# Fitting a minibinder to a fungal lectin domain

The surface covered by the binder is made mostly of loops, rich in proline, along with parts of the neighbouring strands. It mixes nonpolar side chains with charged and polar ones, and belongs to a ricin B lectin domain-containing protein from Rhizoctonia solani.

Target sequence: MALPPGDYRVLTEDGKQSLFIPPPGLIGTPVEVVPSDMPLITVVHIEPRGDRYTLTRAEDPRGIPGAPVIGSFGPNPEPGQKVQIVPSGAEDTTEWRIEPLPHQPGTQNIYRIRPAEETGLGGLYWTATGNGQPVELIDFRDEPGQKWTFDRTGN

The binder is a helical miniprotein of 63 residues.

Starting sequence: SRAARRLALELLARRRRVLRRLERYERRLRRGGGPDDLDQVRFYMAQIRRFIRRLRRYLRRNR

Predicted complex (target, then binder):
């Protein structure tokens, strides 16, 4: 259930909301969700690093210190903190665990996303809080807004 | 839907405001800024303009 490297659309479990990063995606830009029927969805590049992942806008440069990545400010995010574009190579949160949920045969793979440095239960998770609103890091809740799917695009 | 249309109009307004700020900054750079900064601002402006075109197309199709 590991995600291969590549370009993806990132959606909530019900498929109704899609990840959106307002262009031009400068440092500090919040990562949001928008209705999936809008043709404005951000393509995200996902690169595995061991048991962790880095996520970037697909059109951004990668592998350059300071390059914009999907993260959260500070090494230890707090409840309610936003998922935002941050510089790579700083002391910000820039790596994620993408954890599969148990799924029934014939169903789409569903994941939760949390900061890579967190282990065990009860950490913070990517949470959709409303269309046009930032994705936030919130304590575990068994709710659709904390469950995500990844649709490979391009190739 | 009416909610998706209202959000699209709000996104359009936000992006137009950012574009106007970048246009003002671009004019200042033309007077005394470095060429790399000018190219970078123009790259950002192009991204926003492309986004605005897509959003306006969406709004036309979803009246």
């Amino acid at each position: 259930m590991a995600l291969p490297p590549g370009d993806y659309r990132v959606l909530t479990e019900d498929g109704k909301q899609s990840l959106f990063i307002p262009p031009p995606g400068l440092i500090g830009t919040p990562v949001e969700v928008v209705p999936s029927d809008m043709p404005l969805i951000t393509v995200v590049h996902i690169e595995p690093r061991g048991d962790r992942y880095t996520l970037t806008r697909a059109e951004d440069p990668r592998g350059i210190p300071g390059a914009p990545v999907i993260g959260s400010f500070g090494p230890n995010p707090e409840p309610g903190q936003k998922v935002q574009i941050v510089p790579s190579g700083a002391e910000d949160t820039t790596e994620w665990r993408i954890e599969p949920l148990p799924h029934q045969p014939g169903t789409q793979n569903i994941y939760r996303i949390r900061p890579a440095e967190e282990t065990g239960l009860g950490g913070l998770y990517w949470t959709a809080t409303g269309n046009g609103q930032p994705v936030e890091l919130i304590d575990f809740r068994d709710e659709p807004g904390q469950k995500w799917t990844f649709d490979r695009t391009g190739n | 839907s009416r909610a998706a249309r209202r959000l699209a109009l709000e996104l359009l307004a936000r992006r137009r405001r950012v574009l106007r700020r970048l246009e003002r900054y671009e004019r200042r750079l033309r007077r005394g800024g470095g060429p790399d900064d000018l190219d970078q601002v123009r790259f950002y402006m192009a991204q926003i303009r492309r986004f605005i075109r897509r959003l306006r197309r969406y709004l036309r199709r979803n009246r």

All structures and binding changes here come from a computer model judging predicted interfaces, and none is measured. Each mutant is made from the best design so far, called the working design, and compared with it. Mutations are always in the binder.

## Mutant 1

Q: The model cannot place the starting design reliably, so Q47 and Y58, on its second helix, have no known contacts. Do Q to V at position 47 and Y to V at position 58 together improve or worsen predicted binding?

A: They worsen it, and the starting design stays. The mutant has no reliable placement either, so contacts cannot explain the result.

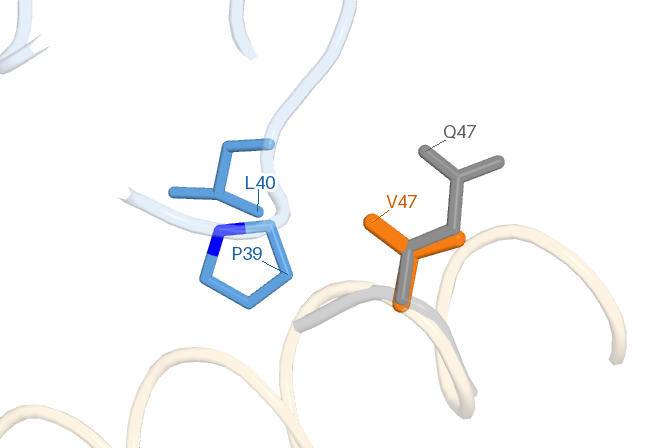
Q to V at position 47 with target P39 and L40, the old binder laid onto the new pose; old side chains are gray, new ones orange and target residues blue. The close-ups each come from a single predicted structure, whose polar contacts are dashed; some don't hold up in repeat predictions, and the text doesn't count them.

## Mutant 2

Q: F51, on the second helix, likewise has no known partners. Suppose F to M at position 51 is introduced. What happens to predicted binding?

A: It improves, and this becomes the working design. The binder now docks convincingly, with M51 against target F20, P23 and L40. A flexible methionine probably fits among these nonpolar residues more easily than a rigid ring does.

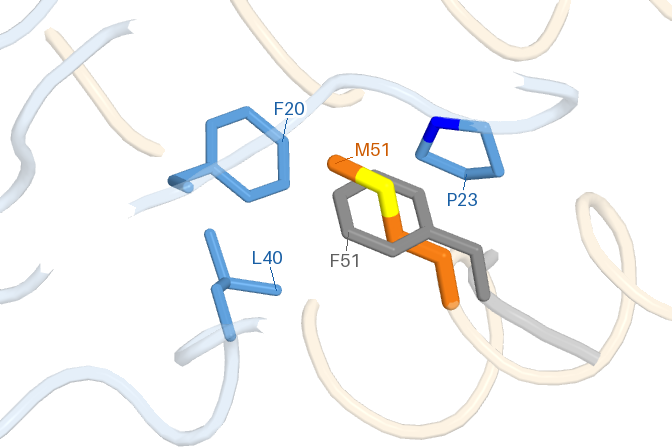
F to M at position 51, with target F20, P23 and L40.

## Mutant 3

Q: On the second helix, I48 rests against target P23 and P24, and R54 against target P39. Are I to Y at position 48 and R to M at position 54 worth keeping?

A: No, predicted binding declines sharply, and the model can no longer place the binder with confidence. Tyrosine may be too large beside the prolines, but the loss of the arginine could also be responsible.

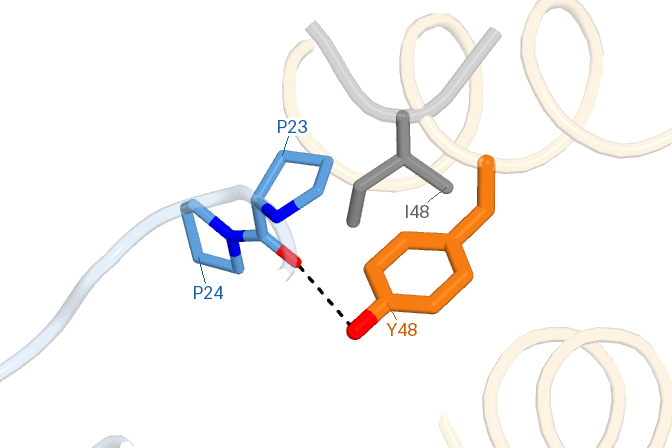
I to Y at position 48, with target P23 and P24.

## Mutant 4

Q: R15, on the first helix, lies against target P23 and hydrogen-bonds to its backbone. In the model, does R to E at position 15 tighten or loosen the complex?

A: It loosens the modelled complex and is dropped. E15 still touches P23, but the hydrogen bond is gone, as expected for a carboxylate that cannot donate to a backbone carbonyl. Binder L7 also loses target M38, and binder Y58 loses target D37.

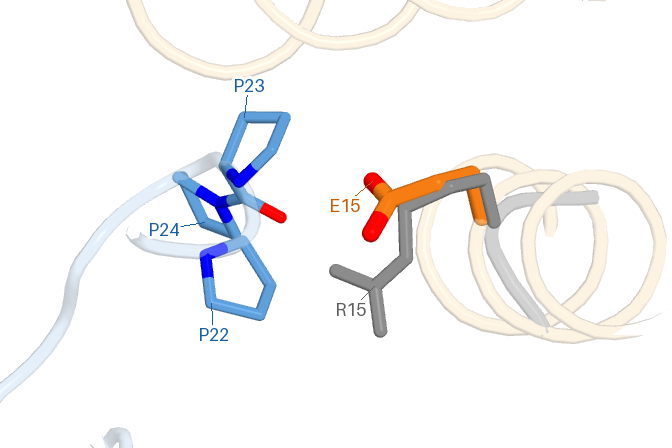
R to E at position 15, with target P22, P23 and P24.

## Mutant 5

Q: With R15 still touching and bonding to target P23 in the working design, what does R to V at position 15 do to predicted binding?

A: It weakens it greatly, leaving no dependable docking arrangement. Valine lacks both the reach and the hydrogen-bond donors of arginine. Together with the glutamate result, this suggests that both matter here.

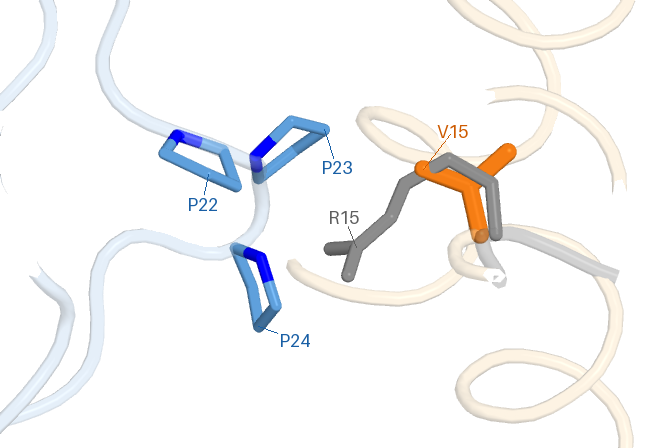
R to V at position 15, with target P22, P23 and P24.

## Mutant 6

Q: Y44, on the second helix, leans on target P24 and L26. Would swapping the working design for the mutant with Y to N at position 44 improve the prediction?

A: Yes, by a large margin, and it becomes the working design. N44 keeps P24 and lets go of L26, while binder I48 loses target P23 and binder Y58 loses target D37. These losses do not explain the gain. Perhaps the bulky ring keeps the helix from settling against the loop.

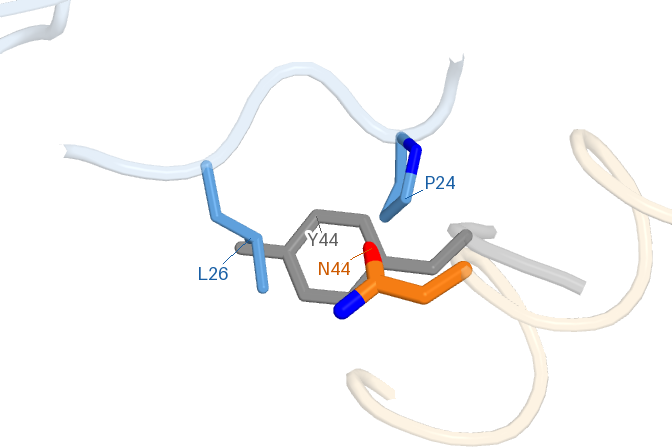
Y to N at position 44, with target P24 and L26.

## Mutant 7

Q: A4, near the start of the first helix, only grazes target M38. Can you tell me whether A to Q at position 4 improves or worsens predicted binding?

A: Neither; it looks neutral, and the working design keeps its alanine. Q4 reaches target P35 and M38 and hydrogen-bonds to D37. An exposed hydrogen bond may gain little over the bonds to water that it replaces.

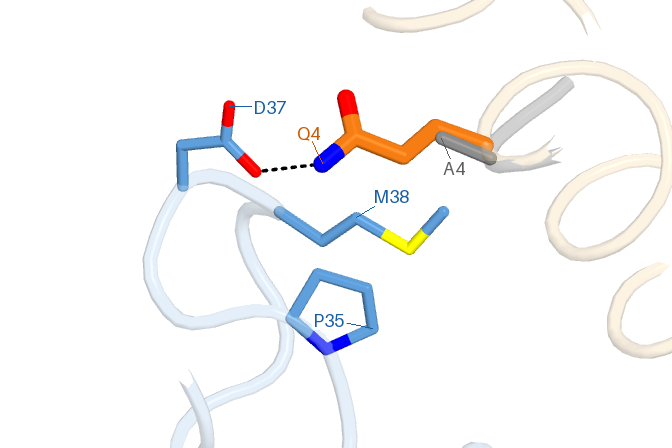
A to Q at position 4, with target P35, D37 and M38.

## Mutant 8

Q: Q47 sits against target P24 and hydrogen-bonds to target R57. Suppose Q to E at position 47 is introduced. What happens to binding?

A: It is predicted to weaken, so the glutamine stays. E47 keeps P24 and forms a salt bridge with R57, but it also comes close to target E59. Repulsion between the two glutamates may offset the salt bridge.

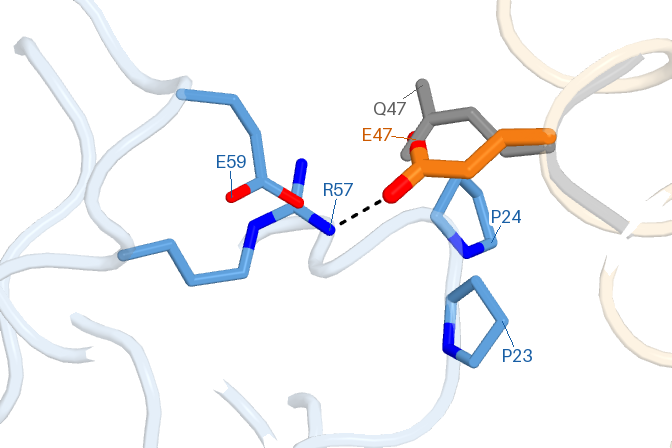
Q to E at position 47, with target P23, P24, R57 and E59.

## Mutant 9

Q: Q47 engages target P24 and R57, while M51 nestles among target F20, P23 and L40. If Q to W at position 47 and M to L at position 51 were adopted, would they be worth keeping?

A: No, computed binding falls steeply and the binder's position becomes uncertain. Tryptophan is bulky and cannot accept a hydrogen bond as glutamine does, while branched leucine may fit less well than methionine. Their effects cannot be separated.

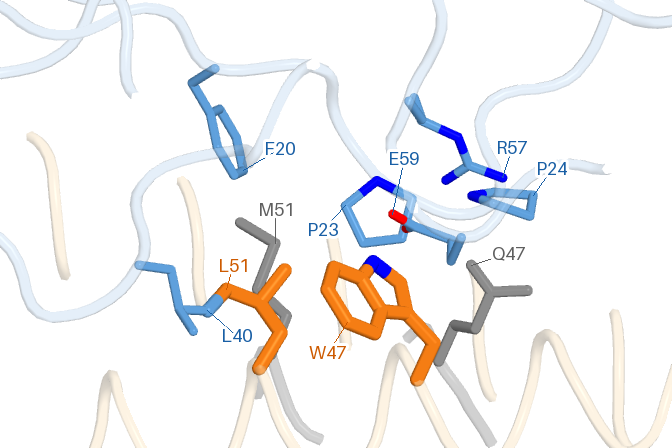
M to L at position 51 and Q to W at position 47, with target F20, P23, P24, L40, R57 and E59.

## Mutant 10

Q: Y58, late in the second helix, covers target M38 and P39. In the model, does Y to L at position 58 tighten or loosen the complex?

A: It loosens the modelled complex severely, and no trustworthy placement remains. Aromatic rings pack well against proline and methionine, and leucine probably cannot supply the same broad face.

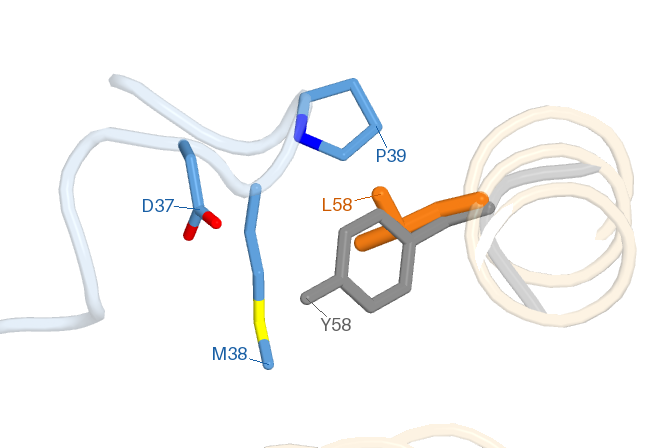
Y to L at position 58, with target D37, M38 and P39.

## Mutant 11

Q: R14, on the first helix, forms a salt bridge with target E32 and a hydrogen bond to the backbone of target G132. Q47 meets target P24 and R57. What do R to Y at position 14 and Q to G at position 47 do to predicted binding?

A: They weaken it drastically, and the model finds no clear fit. Tyrosine cannot make the salt bridge, and glycine removes a side chain while tending to destabilize helices. Either could account for the loss.

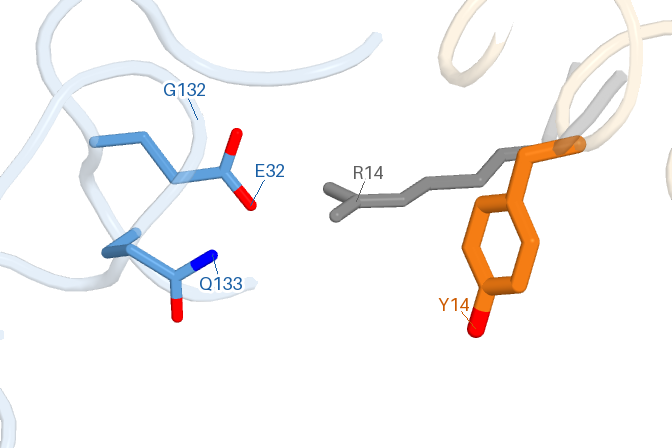
R to Y at position 14, with target E32, G132 and Q133.

## Mutant 12

Q: N44 touches target P24, and R54 just brushes target P39. Would the mutant with N to I at position 44 and R to I at position 54 improve on the working design?

A: No, it is a major predicted setback, with no credible docking. Both mutations replace a polar side chain with a branched, nonpolar one, which may suit these positions poorly. Neither can be singled out.

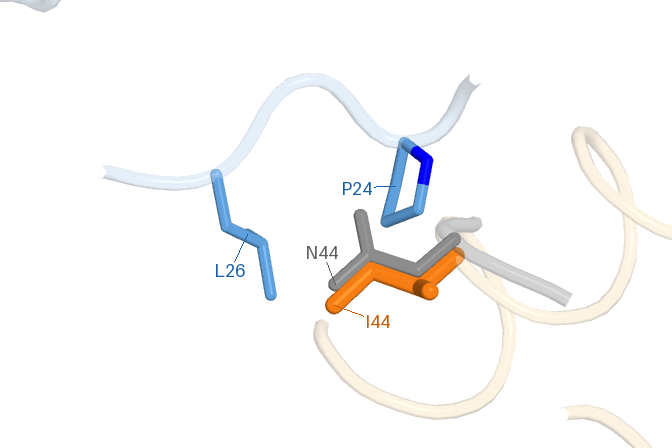
N to I at position 44, with target P24 and L26.

## Mutant 13

Q: A4 makes slight contact with target M38, and I48 lies against target P24. Do A to Q at position 4 and I to V at position 48 together improve or worsen predicted binding?

A: They improve it, and both enter the working design. Q4 touches target P35 and hydrogen-bonds to D37, V48 keeps P24, and binder L7 loses target M38. The glutamine alone is neutral in mutant 7, which points to the valine or to the combination. A smaller side chain may sit more comfortably beside the proline.

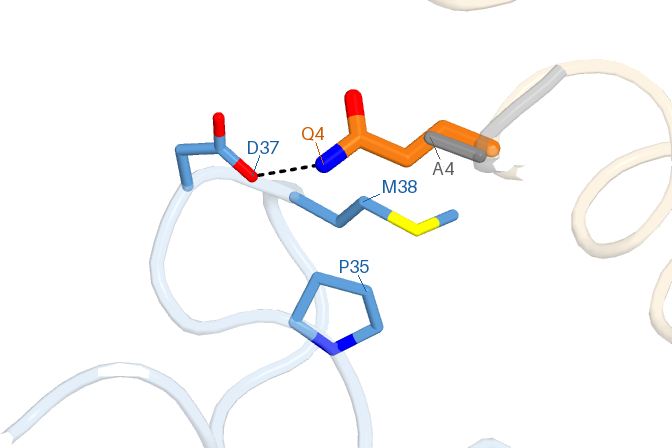
A to Q at position 4, with target P35, D37 and M38.

## Mutant 14

Q: V18, on the first helix, only just reaches target P24. Suppose V to W at position 18 is introduced. What happens to binding?

A: It is predicted to weaken greatly. W18 does gain contact, lying against target P24 and L26, but binder R14 loses its hydrogen bond to the target G132 backbone. The large ring may push the helix out of position.

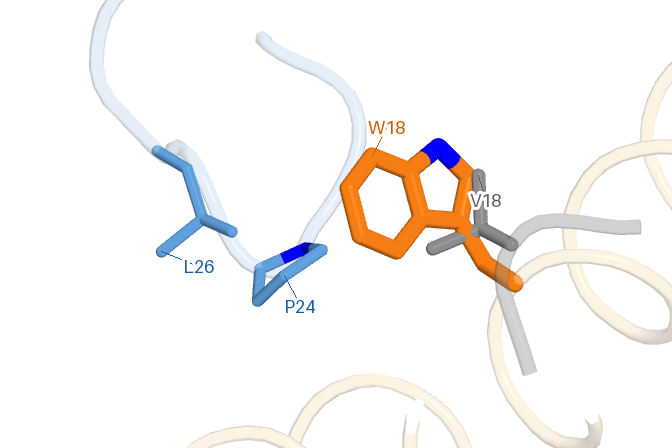
V to W at position 18, with target P24 and L26.

## Mutant 15

Q: R15 touches target P23 and bonds to its backbone, while Q47 touches target P24 and bonds to R57. Are R to K at position 15 and Q to N at position 47 worth adopting?

A: No, predicted binding drops sharply and the placement becomes unreliable. Both mutations preserve the general chemistry but shorten the side chain, so exact reach may matter at one or both positions.

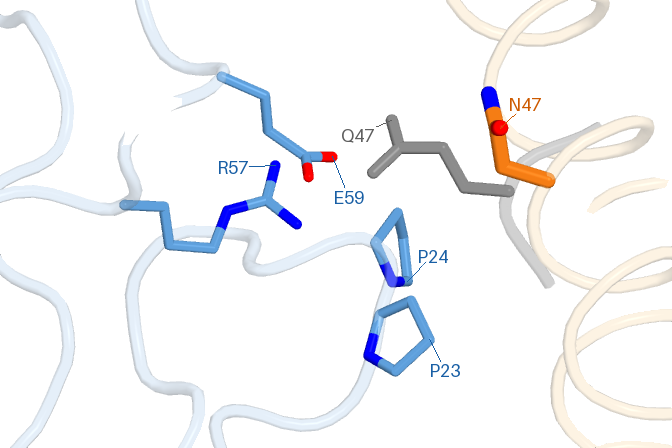
Q to N at position 47, with target P23, P24, R57 and E59.

## Mutant 16

Q: Q4 contacts target P35 and hydrogen-bonds to D37, and R54 rests on target P39. In the model, do Q to F at position 4 and R to P at position 54 tighten or loosen the complex?

A: They loosen it greatly, and the model cannot settle on a binding position. Proline is likely to disrupt the second helix, though phenylalanine also gives up the hydrogen bond, so the cause is not isolated.

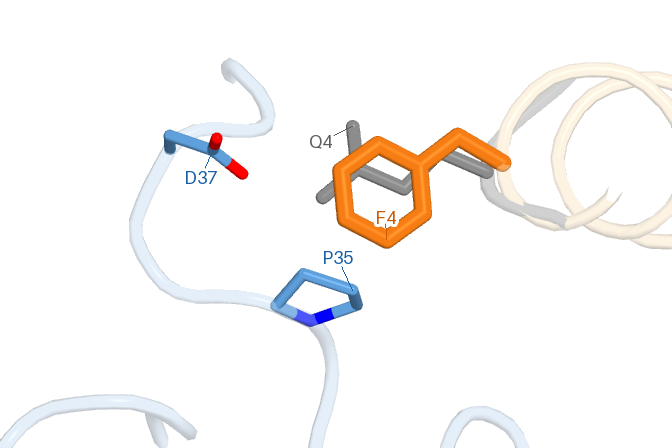
Q to F at position 4, with target P35 and D37.

## Mutant 17

Q: Q47 still touches target P24 and hydrogen-bonds to R57. What does Q to E at position 47 do to predicted binding now that the working design carries Q4 and V48?

A: Nothing notable; it holds steady, and the working design is unchanged. E47 again pairs with target R57 while lying near E59, and now touches P23 as well as P24. That added contact may soften the cost seen in mutant 8, but the competing charges still seem to bring no net gain.

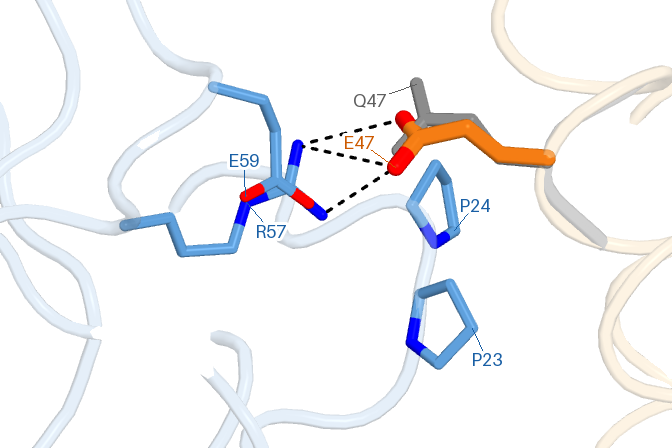
Q to E at position 47, with target P23, P24, R57 and E59.

## The final design

The best design overall is mutant 13. It carries A to Q at position 4, Y to N at position 44, I to V at position 48 and F to M at position 51. It is predicted to bind far better than the starting design, with a confidently modelled interface.

Final sequence: SRAQRRLALELLARRRRVLRRLERYERRLRRGGGPDDLDQVRFNMAQVRRMIRRLRRYLRRNR

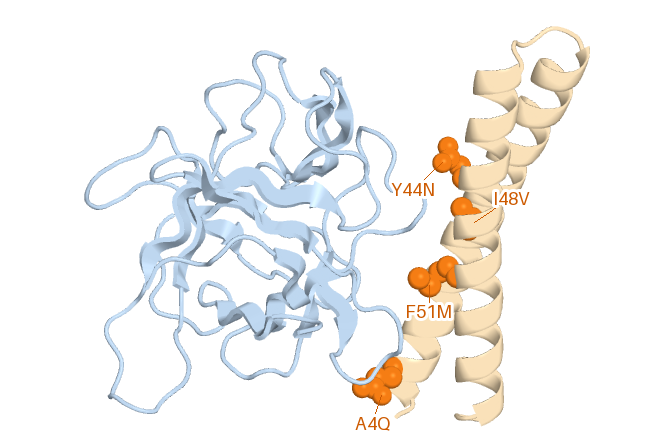
The whole final complex, with the target pale blue, the binder pale orange and the side chains that differ from the start as orange spheres.

## What this target wants from a binder

On the second helix, the predictions favor flexible methionine at position 51 against target F20, P23 and L40, and aromatic tyrosine at 58 over target M38 and P39. Beside target P24 they favor modest side chains: asparagine at 44 and probably valine at 48. Glutamine at 47 reaches target R57 without bringing a negative charge near E59. Binder R54 on target P39 and L55 on target L40 complete this face, though neither is tested alone.

On the first helix, the predictions favor arginine at 15, bonding to the target P23 backbone. Arginine at 14 also looks well suited to target E32 and the G132 backbone, although it is changed only as part of a pair. Binder L7 lies against target P35 and N131, and Q4 adds a hydrogen bond to target D37 that brings little by itself.

The predictions argue against large rings at positions 18 and 44, glutamate or valine at 15, and leucine at 58. Extra contacts alone do not earn a better prediction here, and the model seems to prefer side chains that leave room for the target's P23 and P24 loop while preserving the polar anchors.